The target is a WAP domain-containing protein from Strongyloidea.

Target sequence: MCTVGLRGEPSVDRNNQLIRCGRSSDCSQGQMCDPNTRVCCKGNNRCPKDYVETGETCENGGCERPGDLCHRPKSGKVKICCTVDGP

Starting binder sequence: SPSRFARLLQEAMAGEGNQAAFNRAFNRIQQAVIGNDDDDDDDDDEPIQVTAEDVAQFRELVQRNPDYRRHGRILERRLERLLRRA

Nothing here was measured, and all structures and effects on binding come from a structure prediction model.

## Trial 1: Y68M/R70F

The binder's loop residue Y68 rests against target P66 and G67. Its R70, on helix 4, hydrogen-bonds to the backbone of target V84, G86 and P87. With Y68M/R70F, the binder's predicted hold on the target loosens sharply. The model cannot place the variant reliably. Phenylalanine lacks arginine's hydrogen-bond donors, a plausible cause, though losing the tyrosine ring may also matter.

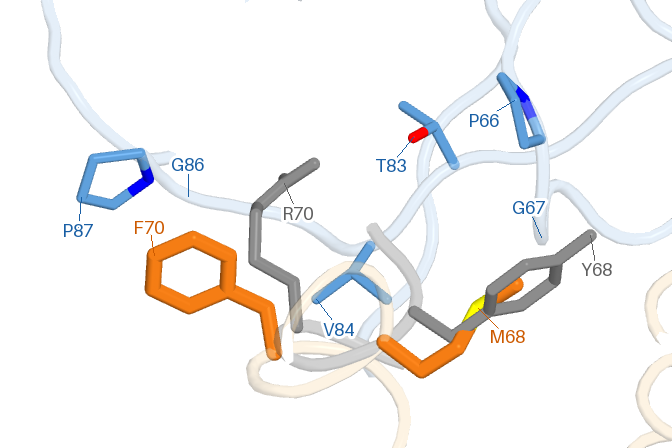
Y68M/R70F near target P66, G67, V84, G86 and P87, with old side chains gray, new ones orange and target residues blue. Each close-up shows one of several predicted models, with close polar atoms joined by dashes; the text follows the consensus of the predictions, so the two can differ.

## Trial 2: Q30H

Q30, on binder helix 2, hydrogen-bonds to the target's G67 backbone and lies against its L69. The Q30H variant's predicted affinity sinks below that of the running best, still the starting design. Histidine touches target Y51 and L69 but misses the hydrogen bond, while binder I34 loses contact with target P48 and Y51. The rigid ring seems to suit this spot less well than a flexible amide.

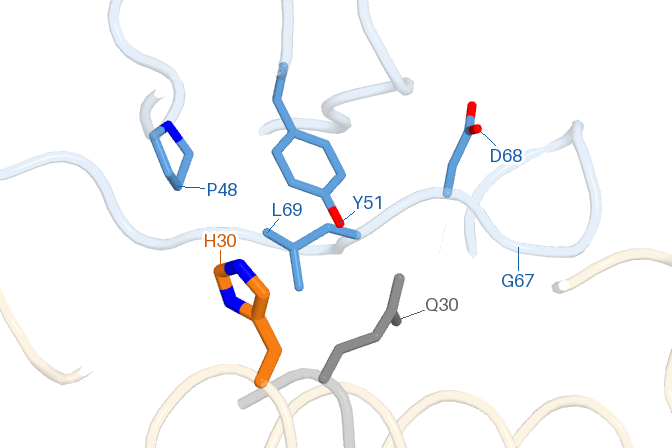
Q30H beside target Y51, G67 and L69.

## Trial 3: Q19N/R70E/R78S

Binder Q19 only grazes target P66, R70 bonds to the target's C-terminal backbone, and R78, on helix 4, bonds to the backbone of target K49. Following Q19N/R70E/R78S, the modelled complex shows impaired binding. No dependable binding mode emerges. Neither glutamate nor short serine is likely to reproduce an arginine's bonds, but the mutations cannot be separated.

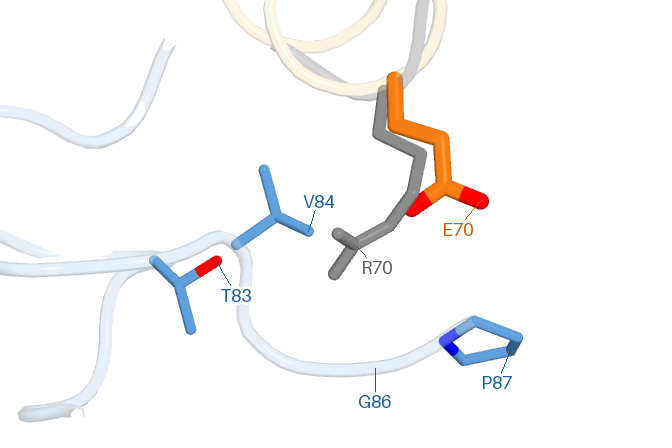
R70E near target V84, G86 and P87.

## Trial 4: R70V/H71W

Next to R70 and its backbone bonds, binder H71 sits among target Y51, G67, D68 and V84, hydrogen-bonding to G67 and D68. With R70V/H71W, the binder is expected to bind far less tightly. Its placement becomes uncertain. Valine's side chain cannot hydrogen-bond, and tryptophan may be too bulky for the histidine's space.

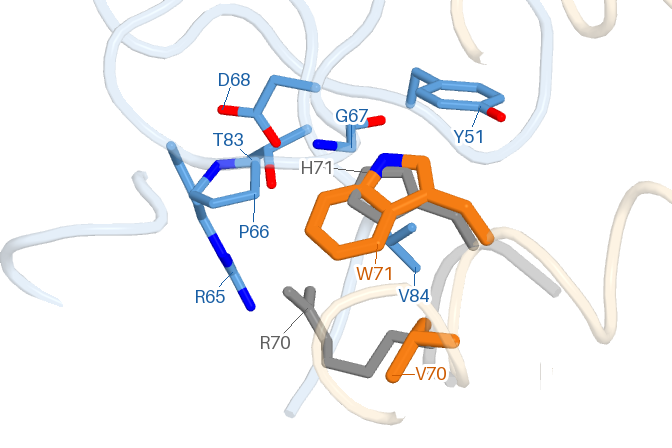
R70V/H71W amid target Y51, G67, D68 and V84.

## Trial 5: R70K/H71M

These mutations replace the same pair, which hydrogen-bonds to the target's tail and its G67–D68 loop. Per the model, R70K/H71M severely impairs recognition of the target. Again there is no trustworthy pose. Keeping the positive charge is not enough here, perhaps because lysine lacks arginine's broad array of donors, or because methionine gives up histidine's polar contacts.

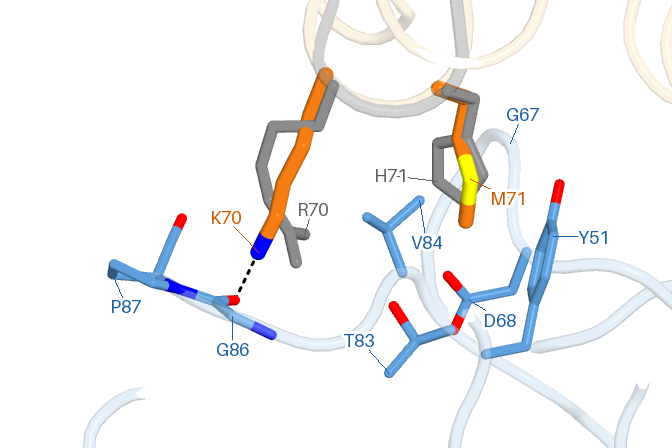
R70K/H71M near target G67, D68, V84, G86 and P87.

## Trial 6: R70Q/R77Y

While binder R70 grips the target's tail, R77, further along helix 4, forms a salt bridge with target D50. With R70Q/R77Y, the predicted hold loosens. Glutamine keeps bonds to the target's G86 and P87 backbone and adds one to R65, but drops the bond to V84. Y77 finds no lasting partner, and binder Q30 leaves target L69. Glutamine looks like a partial substitute, and the missing salt bridge could also explain the decline.

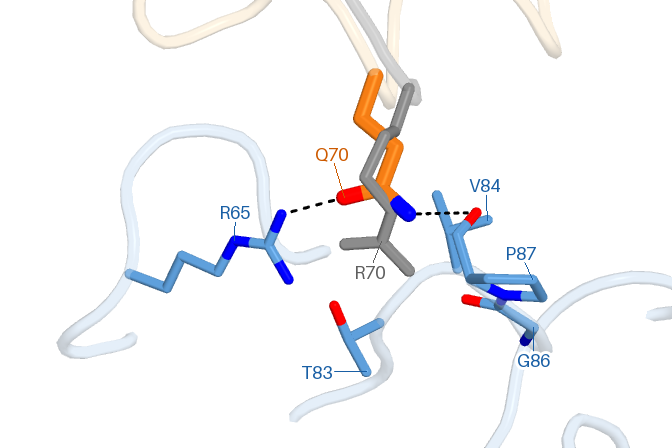
R70Q with target R65, V84, G86 and P87.

## Trial 7: D38E/R78K

Binder D38 lies in an acidic loop with no stable target contact, and R78 bonds to the target's K49 backbone. The D38E/R78K variant's predicted affinity rises above the running best, and both mutations are carried forward. E38 remains unengaged, whereas K78 forms a salt bridge with target D50, and binder H71 gains contact with target T83. A second positive partner for D50 is the likeliest explanation, although K78 is not tested alone.

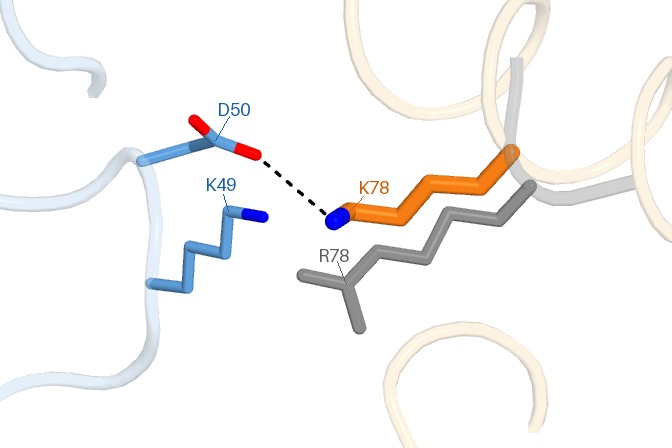
R78K beside target K49 and D50.

## Trial 8: H71T

Binder H71 now contacts target G67, D68, T83 and V84, with hydrogen bonds to the first two. Following H71T, the modelled complex shows improved binding, making this the running best. Threonine keeps the G67 backbone bond and still nestles against G67 and V84. Binder Q30 gains a hydrogen bond to target Y51, and R70 gains one to target T83, though binder N23 loses its bond to G67. A smaller polar side chain may let its neighbors settle more favorably, despite touching less itself.

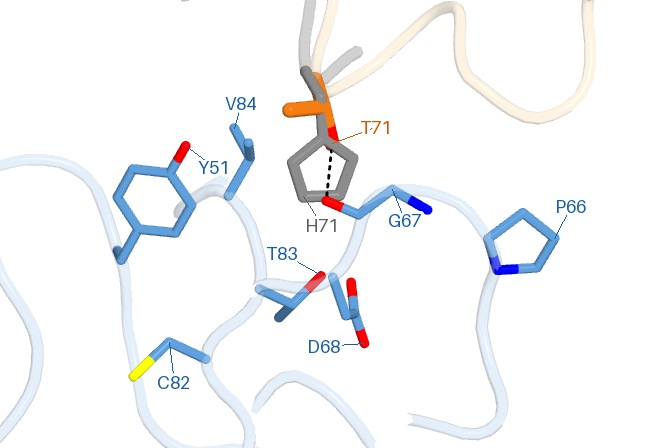
H71T among target Y51, G67, D68, T83 and V84.

## Trial 9: S1L/L75I

S1, at the binder's N-terminus, has no regular target partner, and L75, on helix 4, just brushes target Y51. With S1L/L75I, the binder is expected to bind much less tightly. Neither new residue engages the target. Elsewhere, binder F26 loses target G67, T71 loses V84, and R70 loses its bond to T83. Beta-branched isoleucine might disturb the seating of helix 4, but the mutated residues' own contacts do not explain so large a drop.

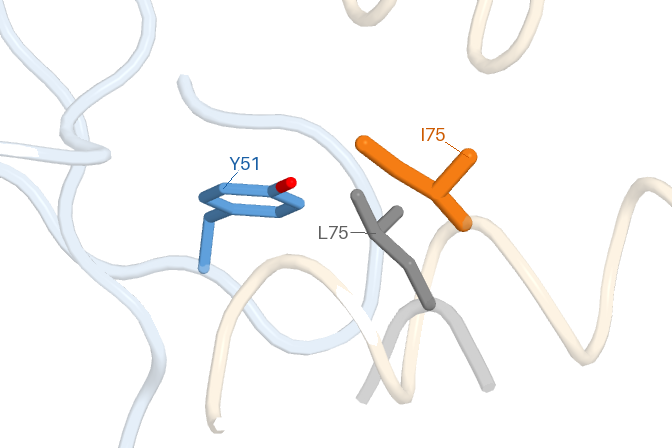
L75I near target Y51.

## Trial 10: Q63E/L82I

Neither Q63 on binder helix 3 nor L82 on helix 4 makes sustained contact with the target. Per the model, Q63E/L82I probably leaves recognition intact, and the running best stands. The replacements also stay off the interface, which presumably explains their tolerance.

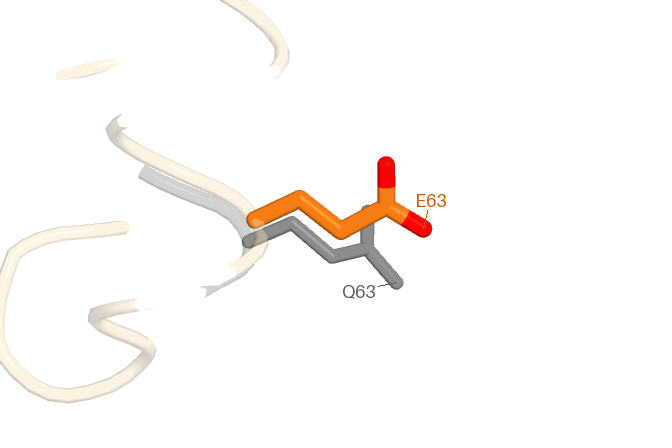
Q63E, with no target residue near enough to draw.

## Trial 11: R70E/L75Q

Binder R70 now bonds to target T83 and the tail backbone, while sitting close to the target's positively charged R38 and R65. Binder L75 skims target Y51. With R70E/L75Q, the predicted hold loosens drastically. The model finds no convincing arrangement. Glutamate might seem a good match for the nearby arginines, but it cannot donate hydrogen bonds to backbone carbonyls. A polar residue at 75 may add to the damage.

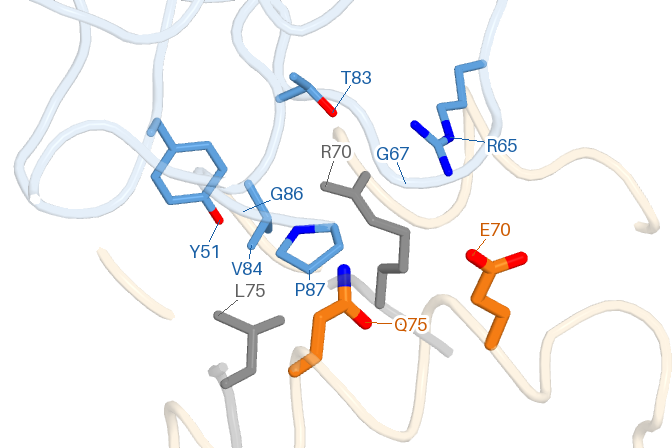
R70E/L75Q laid onto the earlier design's pose, near target Y51, R65, V84, G86 and P87.

## Trial 12: M13E/A14R/I34V

M13 and A14, on binder helix 1, make no steady target contact, while I34, on helix 2, leans on target P48 and Y51. The M13E/A14R/I34V variant's predicted affinity climbs above the running best, and all three mutations are kept. Valine preserves both contacts, E13 and R14 stay unengaged, and binder K78 now packs against target D50 as well as pairing with its charge. Valine may fit more neatly, or the new charges may stabilize helix 1. The contacts do not settle which.

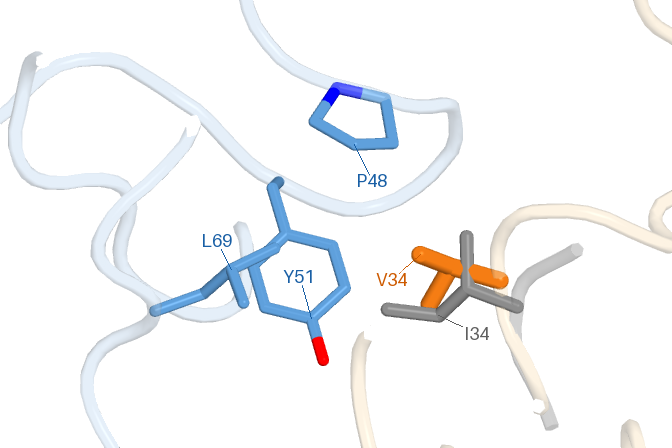
I34V against target P48 and Y51.

## Trial 13: D39Y

D39, in the binder's acidic loop, lies against target K49. Following D39Y, the modelled complex shows essentially unchanged binding, so the mutation is not adopted. Tyrosine makes no persistent contact, suggesting that the original one contributes little.

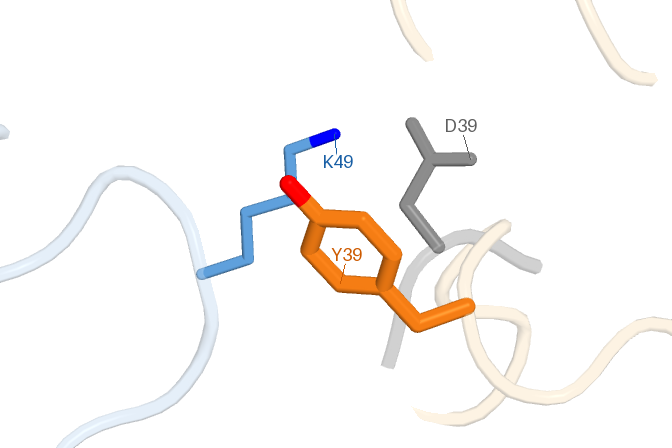
D39Y near target K49.

## Trial 14: D43E

D43, in the same binder loop, has no consistent target partner. With D43E, the binder is expected to bind about as tightly, and the running best is retained. Glutamate keeps the charge and likewise stays unengaged. Binder N27 loses its bond to the target's C70 backbone, apparently at little cost.

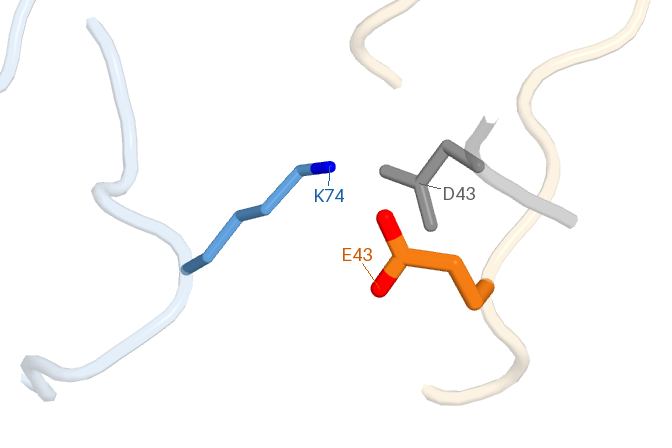
D43E near target K74, with the old binder laid onto the new pose.

## Trial 15: Y68F/K78E

Binder Y68 covers target P66 and G67, and K78 pairs with target D50. Per the model, Y68F/K78E impairs recognition. Phenylalanine keeps the tyrosine's contacts, but E78 puts a negative charge beside D50. Binder F26 and V34 also lose target G67 and P48, respectively, although Q30 gains a bond to the target's D68 backbone. Trading a salt bridge for repulsion is the more likely cause.

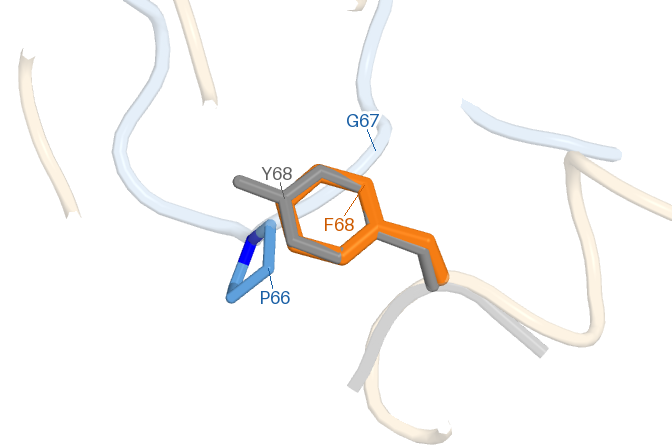
Y68F against target P66 and G67.

## Trial 16: D41Q/T71L

Binder D41 makes only glancing contact with target K74, while T71 bonds to the target's G67 backbone and touches V84. The D41Q/T71L variant's predicted affinity falls far below the running best. Q41 is unengaged, and leucine touches G67 and V84 without the hydrogen bond. Binder F26, N27 and D67 lose target G67, C70 and P66, respectively. A larger, nonpolar residue at 71 probably unsettles the fit, though D41Q may contribute.

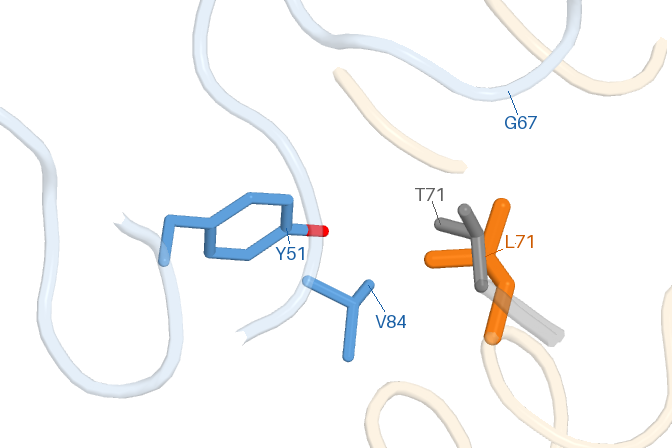
T71L among target Y51, G67 and V84.

## What the predictions favor

The best design comes from trial 12 and carries M13E/A14R/I34V/D38E/H71T/R78K. It is predicted to bind far better than the start, with a confidently modelled interface.

Final sequence: SPSRFARLLQEAERGEGNQAAFNRAFNRIQQAVVGNDEDDDDDDDEPIQVTAEDVAQFRELVQRNPDYRRTGRILERKLERLLRRA

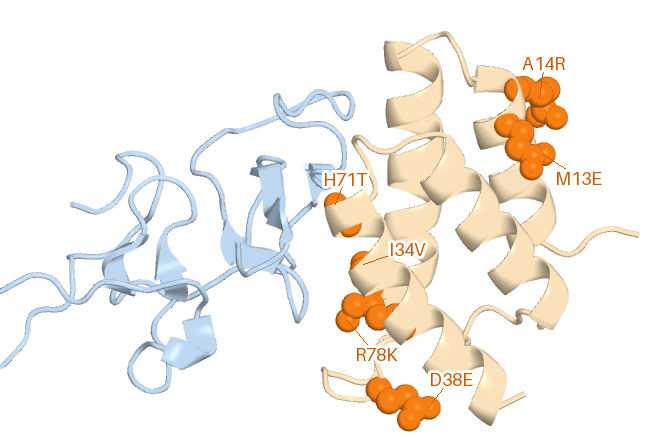
The final complex, with the target pale blue, the binder pale orange and the side chains that differ from the start as orange spheres.

The predictions favor hydrogen bonds to this target's exposed backbone. Binder position 70 suits arginine, which reaches target T83, V84, G86 and P87. Every variant replacing it fares worse, although each carries another mutation too. Position 71 suits a small polar residue, threonine, bonded to target G67, and position 30 suits glutamine, which links target G67 and Y51.

Around that core, the favored design has positive residues at binder positions 77 and 78 facing target D50, a compact hydrophobic residue at 34 against target P48 and Y51, and an aromatic ring at 68 over target P66 and G67.

The results argue against acidic residues at binder positions 70 and 78, large nonpolar ones at 71, and histidine at 30. Leucine 75 is best left alone, since both variants changing it, each with a second mutation, fall sharply. Binder positions 39, 43, 63 and 82 tolerate the substitutions tried, with no predicted gain.